# Shaping a minibinder for a phage head-tail connector protein

A tyrosine sits beside an aspartate in a loop near one end of our target, a phage gp6-like head-tail connector protein. That loop and the neighboring helices form the site for a 92-residue minibinder. All structures and binding effects here are computed, not measured.

Target: MLEKIKMSLRIKHTALDDELIDMIAAAKKDLARVGIINITDEDTLIIQAVKLYCKWHLNYESDADRYKEAYTSMAQSLSMSGDYSV

Starting binder: SANILEAIAEIISRAKKIVTKYFKRGILSKEMYDKLIEFLDEFEKADEDEVEEYIERFEDLIEEMREKGANEKLVERLERFLKLLEILAKTM

Backbone model:
């Protein structure tokens, strides 16, 4: 997960690794909070949602509002999916 | 953006599985099944520039399904996939 997030953020160093690890964990907790189950590091759509969460919280390219909207909409849509809910 | 195309392809793959499931259960006509699978196979191969056009065509195809009396749950599931595709397209 971490390396895919770093690639999406164009980060080639390790200075933010601990912060990113904590942010990935926070993203997974937020996905669980909205009712998403079976969260895995290998799920392409979970990875994409975590990327959006990280871009939002880091204000990636000064565009945090766009990433917040995209994350919130994606998390809500996934929580209603038969693949991620009871 | 290559990562977004991978996520789009995953959504399309899941859509094909659901469409096939409903066809095998006898709930979806062969005509509509063939049309949906042909379209989804095309969409899966789309370049970044083509994604919005395919999303519009997918919306039109779902509306055609509704007009022809397709199973309501199948239509709702495909509309959910369409919503995910629209969200991802806005981030390209």
């Amino acid at each position: 997960m971490l390396e895919k997030i770093k690639m999406s953020l164009r980060i080639k160093h390790t200075a933010l690794d601990d912060e990113l690890i904590d942010m990935i964990a926070a993203a997974k907790k937020d996905l669980a909070r909205v009712g998403i189950i079976n969260i895995t590091d290998e799920d392409t759509l979970i990875i994409q949602a975590v990327k959006l969460y990280c871009k939002w919280h880091l204000n990636y390219e000064s565009d945090a509002d766009r990433y917040k909207e995209a994350y919130t909409s994606m998390a809500q849509s996934l929580s209603m999916s038969g693949d991620y809910s009871v | 953006s290559a990562n977004i195309l991978e996520a789009i392809a995953e959504i399309i793959s899941r859509a094909k599985k659901i469409v096939t499931k409903y066809f095998k259960r006898g709930i979806l006509s062969k005509e509509m099944y063939d049309k949906l699978i042909e379209f989804l196979d095309e969409f899966e191969k789309a370049d970044e520039d083509e994604v919005e056009e395919y999303i519009e065509r997918f919306e039109d195809l779902i509306e055609e399904m509704r007009e022809k009396g397709a199973n309501e749950k199948l239509v709702e599931r495909l509309e959910r996939f369409l919503k995910l595709l629209e969200i991802l397209a806005k981030t390209m």

The binder initially meets the target mainly through helices 1 and 4. Each step substitutes binder residues in the best design so far and is compared with that design.

## 1. Positions 4, 87 and 88

Isoleucine 4 goes to leucine, isoleucine 87 to leucine and leucine 88 to aspartate. Ile4 grazes target Gln48, Ile87 rests on target Ala70, Ser73 and Met74, and Leu88 lies against target Gln48 and Met74.

The predicted effect is negative, and no reliable pose emerges. Placing a charge against a methionine is one plausible cause.

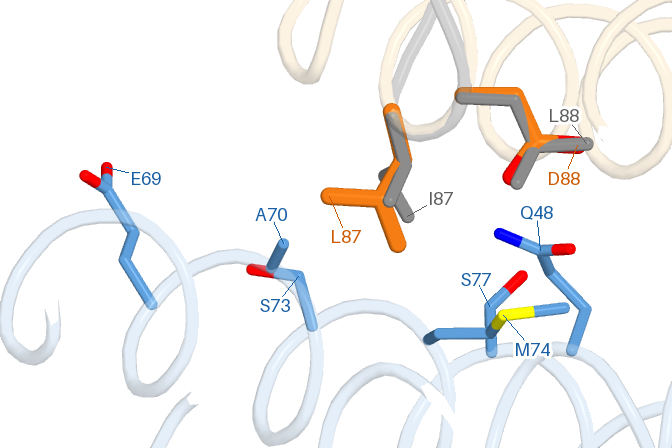
Leu87 and Asp88, overlaid on the earlier pose near target Gln48, Ala70, Ser73 and Met74, with old side chains gray, new ones orange and target residues blue. In every panel, a dashed line is a polar contact in that particular model; only those that persist from model to model count as bonds in the text.

## 2. Positions 4 and 54

Isoleucine 4, beside target Gln48, again goes to leucine, while tyrosine 54 goes to lysine. Tyr54, in helix 3, makes no lasting target contact.

The pair is computed to be unfavorable, with an uncertain pose. These sparse contacts don't explain why.

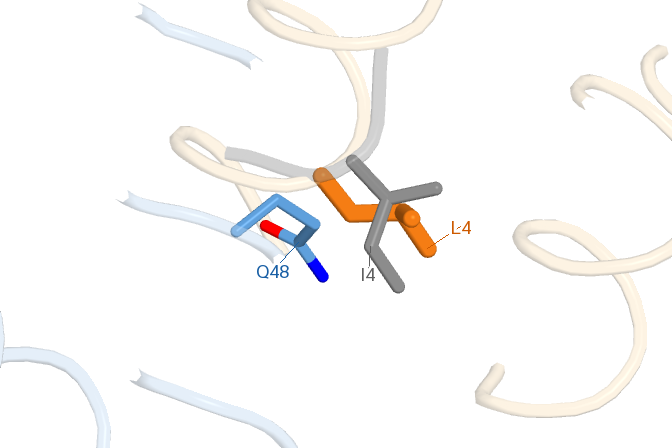
Isoleucine 4 to leucine, beside target Gln48.

## 3. Positions 14 and 88

Arginine 14 goes to histidine and leucine 88 to glutamate. Arg14 forms salt bridges with target Asp43 and Asp83, leans on target Leu45 and Tyr84, and hydrogen-bonds to that tyrosine. Leu88 touches target Gln48 and Met74.

The change is predicted to impair binding and leaves the pose unresolved. Histidine lacks arginine's reach and dependable charge, while glutamate probably suits a nonpolar neighbor poorly.

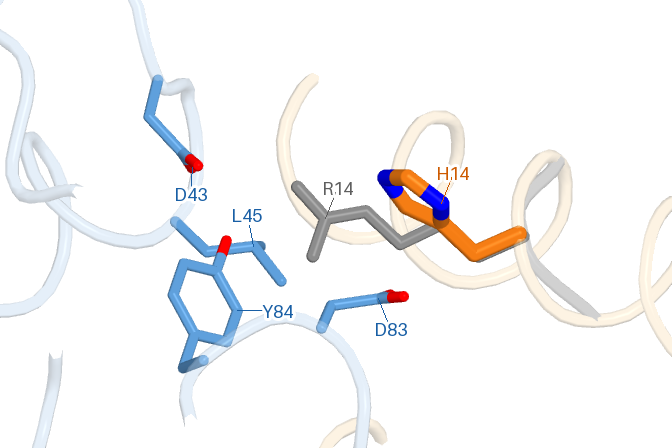
Histidine 14, overlaid on the earlier pose near target Asp43, Leu45, Asp83 and Tyr84.

## 4. Positions 14 and 84

Arginine 14, the partner of those target aspartates, goes to valine, and leucine 84 goes to threonine. Leu84 nestles against target Met74, Ser77 and Leu78.

The modelled interface deteriorates, with no dependable pose. Valine cannot form salt bridges and threonine offers less nonpolar surface, so either could be responsible.

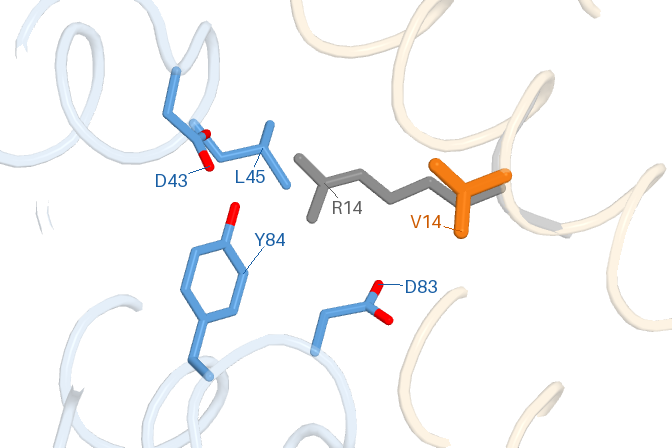
Valine 14, overlaid on the earlier pose near target Asp43, Leu45, Asp83 and Tyr84.

## 5. Position 18

Isoleucine 18, in helix 1 and without a persistent target contact, goes to valine.

This is computed to be favorable, and Val18 is carried forward. It has no steady target partner either, so any benefit is presumably indirect.

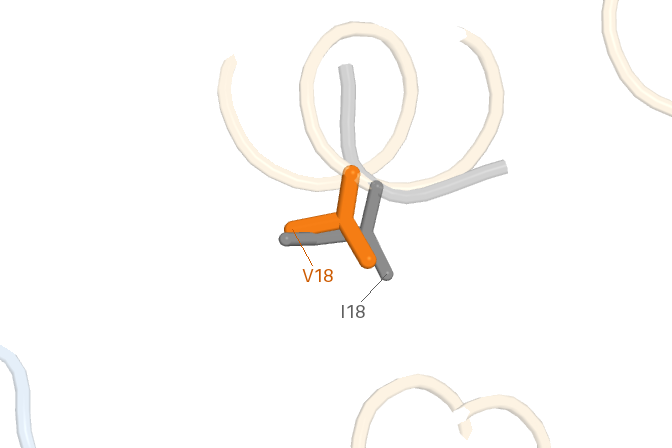
Isoleucine 18 to valine, with no target residue close enough to draw.

## 6. Positions 87, 88 and 91

Isoleucine 87 goes to glutamine, leucine 88 to phenylalanine and threonine 91 to methionine. Ile87 and Leu88 share target Met74, while Thr91, in the binder's tail, touches target Leu52.

The predicted effect is strongly negative, and the binder's placement becomes uncertain. Added polarity at 87 or extra bulk at 88 and 91 may spoil the fit.

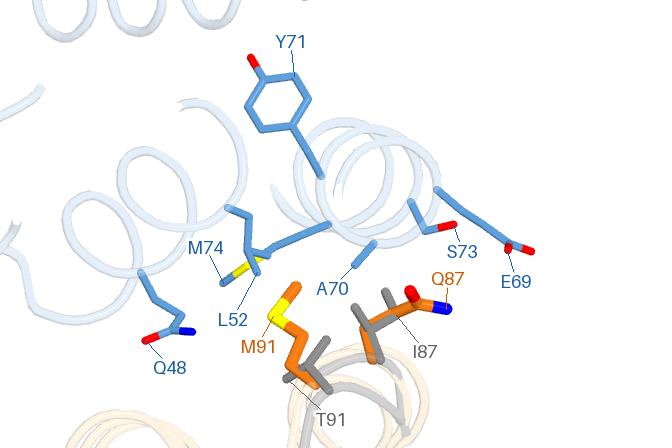
Gln87 and Met91, overlaid on the earlier pose near target Leu52, Ala70, Ser73 and Met74.

## 7. Positions 14 and 17

Arginine 14 goes to lysine, and lysine 17 to arginine. Arg14 engages target Asp43, Leu45, Asp83 and Tyr84, whereas Lys17 has no regular partner on the target.

The swap is predicted to impair binding and yields no trustworthy pose. Lysine keeps the charge at 14 but may miss the hydrogen bonds that arginine's broad, flat tip allows.

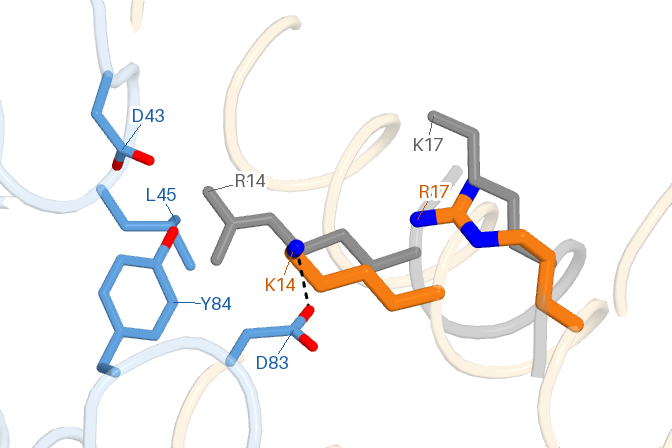
Arginine 14 to lysine and lysine 17 to arginine, with target Asp43, Leu45, Asp83 and Tyr84.

## 8. Positions 14, 83 and 84

Arginine 14 goes to tryptophan, lysine 83 to serine and leucine 84 to methionine. Arg14 bridges the target aspartates, Lys83 skims target Ser77, and Leu84 contacts target Ser77 and Leu78.

The modelled interface deteriorates sharply, leaving no convincing pose. A bulky, neutral ring between acidic groups is a likely culprit, though the other substitutions may contribute.

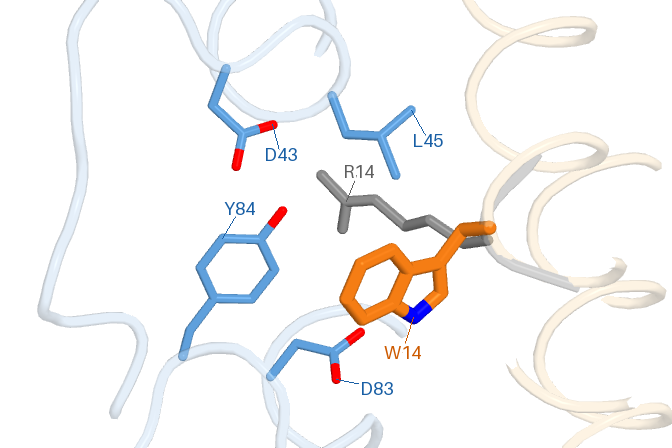
Tryptophan 14, overlaid on the earlier pose near target Asp43, Leu45, Asp83 and Tyr84.

## 9. Positions 17 and 84

Lysine 17, still without a target partner, goes to arginine. Leucine 84, against target Ser77 and Leu78, goes to isoleucine.

The predicted effect is positive, and both are kept. Arg17 makes no stable contact, but Ile84 adds target Met74, suggesting that its branched shape suits this nonpolar patch. Binder Arg14 now also presses against target Asp83, while binder Ala7 slips off target Gln48.

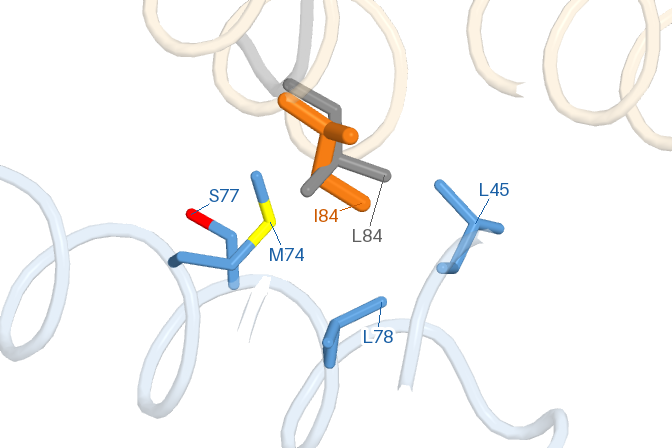
Leucine 84 to isoleucine, among target Leu45, Met74, Ser77 and Leu78.

## 10. Positions 3 and 6

Asparagine 3 goes to aspartate and glutamate 6 to tyrosine. Asn3 brushes target Thr44, Gln48 and Lys51, and Glu6 rests on target Thr44.

The pair is computed to be highly unfavorable, with no settled pose. Aspartate seems a reasonable neighbor for lysine, so the tyrosine's bulk may be at fault, but neither is tested alone.

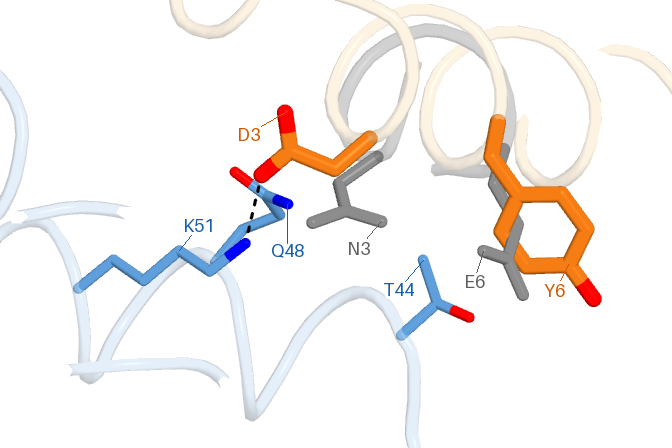
Asparagine 3 to aspartate and glutamate 6 to tyrosine, near target Thr44, Gln48 and Lys51.

## 11. Positions 80 and 92

Arginine 80, which lies against target Met80, goes to alanine. Methionine 92, at the binder's tip with no consistent target contact, goes to serine.

The modelled interface improves, and both stay. Ser92 remains unengaged, but Ala80 fits against target Ser77, Met80 and Ser81. Binder Glu76 reaches target Met80 and binder Phe81 reaches target Ser81, so the smaller side chain may let helix 4 settle closer. Binder Glu10 and Arg14 lose their packing against target Leu45 and Asp83, respectively.

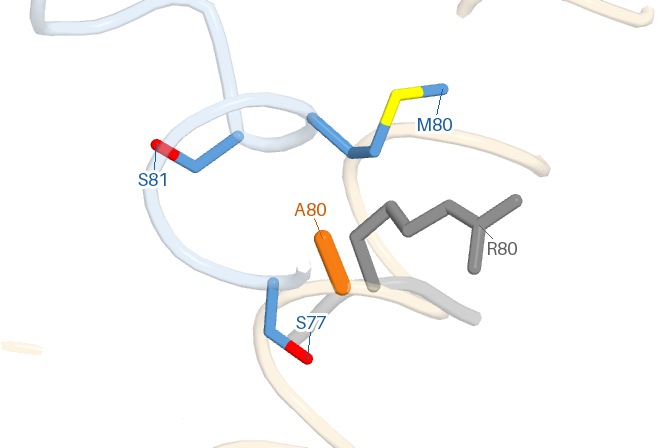
Arginine 80 to alanine, facing target Ser77, Met80 and Ser81.

## 12. Positions 10 and 91

Glutamate 10, in faint contact with target Leu45, goes to alanine. Threonine 91, against target Leu52, goes to tryptophan.

This is predicted to impair binding severely, and the pose is unreliable. Like the earlier methionine, tryptophan may be too large for position 91, though losing Glu10 could also matter.

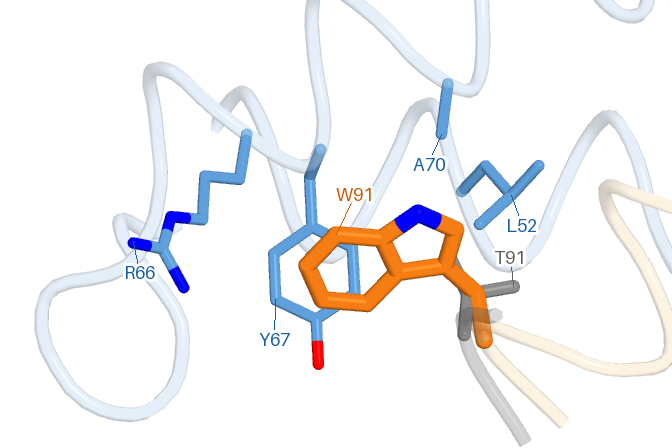
Tryptophan 91, overlaid on the earlier pose near target Leu52, Arg66, Tyr67 and Ala70.

## 13. Position 87

Isoleucine 87, seated on target Ala70, Ser73 and Met74, goes to phenylalanine.

This substitution alone is computed to be very unfavorable, with no credible pose. Both side chains are hydrophobic, so shape is the likely problem: the ring may not fit against the target helix.

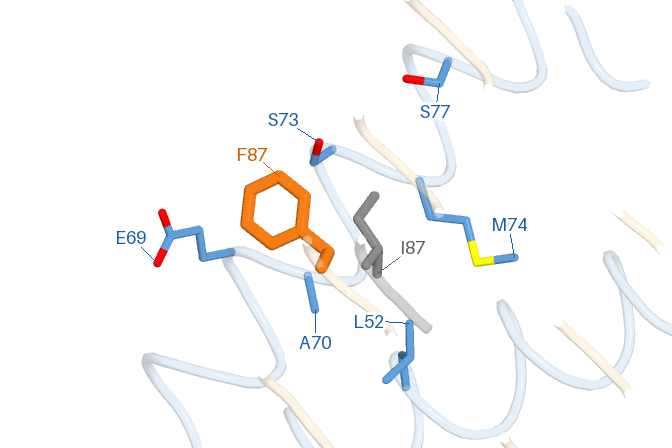
Phenylalanine 87, overlaid on the earlier pose near target Ala70, Ser73 and Met74.

## 14. Positions 7 and 11

Alanine 7 goes to valine and isoleucine 11 to threonine. Ala7 lightly touches target Thr44, Leu45 and Gln48, while Ile11 leans on target Leu45.

The predicted effect is about neutral, so neither is kept. Val7 gains packing against target Gln48, but Thr11 only grazes target Leu45 and binder Ile87 loses target Ala70. The gains and losses may cancel.

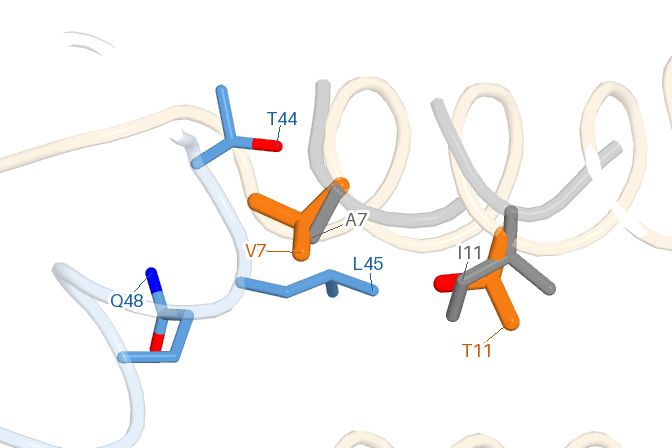
Alanine 7 to valine and isoleucine 11 to threonine, near target Thr44, Leu45 and Gln48.

## 15. Positions 3, 67 and 81

Asparagine 3 goes to glutamate, glutamate 67 to arginine and phenylalanine 81 to tryptophan. Of these, only Phe81 now holds a steady contact, with target Ser81.

The trio is predicted to improve binding and is carried forward. Glu3 hydrogen-bonds to target Gln48 and forms a salt bridge with target Lys51. Trp81 spreads across target Leu45, Ser81 and Asp83, and binder Glu10 regains target Leu45. Arg67, in helix 3, stays unengaged. Both glutamate's reach and tryptophan's broader ring plausibly help.

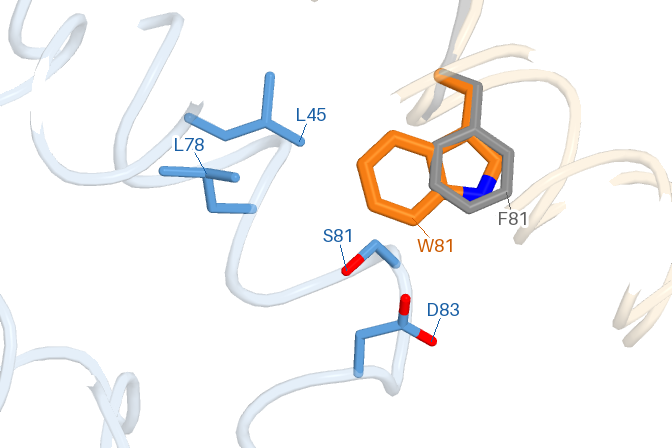
Phenylalanine 81 to tryptophan, among target Leu45, Leu78, Ser81 and Asp83.

## 16. Positions 11 and 21

Isoleucine 11, against target Leu45, goes to glycine. Lysine 21, with no lasting target contact, goes to arginine.

The modelled interface improves, and both are retained. Gly11 scarcely reaches target Leu45, but Arg21 hydrogen-bonds to the backbone of target Gly82 and forms a salt bridge with target Asp83. Binder Arg17 joins it at that aspartate, and binder Arg14 trades packing on target Leu45 for Asp83 and Tyr84. Binder Arg77 loses its bonds to target Asp83 and the Ser81 backbone. The arginine cluster may explain the gain, perhaps with glycine making room.

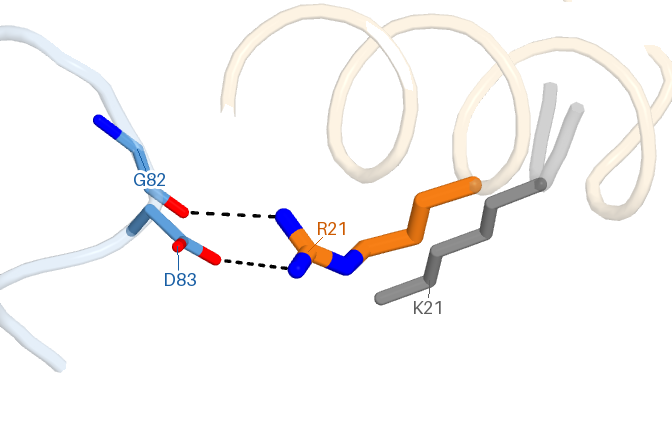
Lysine 21 to arginine, beside target Gly82 and Asp83.

## What this target wants

The design from step 16 is the best overall, with a confidently modelled interface and much better predicted binding than the start.

Final binder: SAEILEAIAEGISRAKRVVTRYFKRGILSKEMYDKLIEFLDEFEKADEDEVEEYIERFEDLIEEMRRKGANEKLVERLEAWLKILEILAKTS

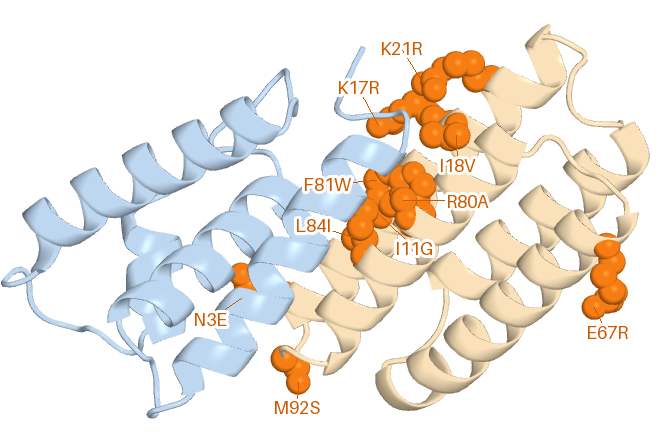
The final complex, with the target pale blue, the binder pale orange and side chains that differ from the start as orange spheres.

The predictions favor arginines along binder helix 1 facing the target's acidic loops: Arg14 between Asp43 and Asp83, with Arg17 and Arg21 converging on Asp83. They also favor glutamate at binder position 3, within reach of target Gln48 and Lys51.

On helix 4, they favor a small residue at 80, a broad aromatic at 81, and branched aliphatic side chains at 84, 87 and 88 around target Met74. A compact Thr91 covers target Leu52.

The clearest thing to avoid is phenylalanine at binder position 87. Replacing Arg14, putting an acid at 88 or enlarging 91 also goes with poorer predicted binding, although those changes always came with others.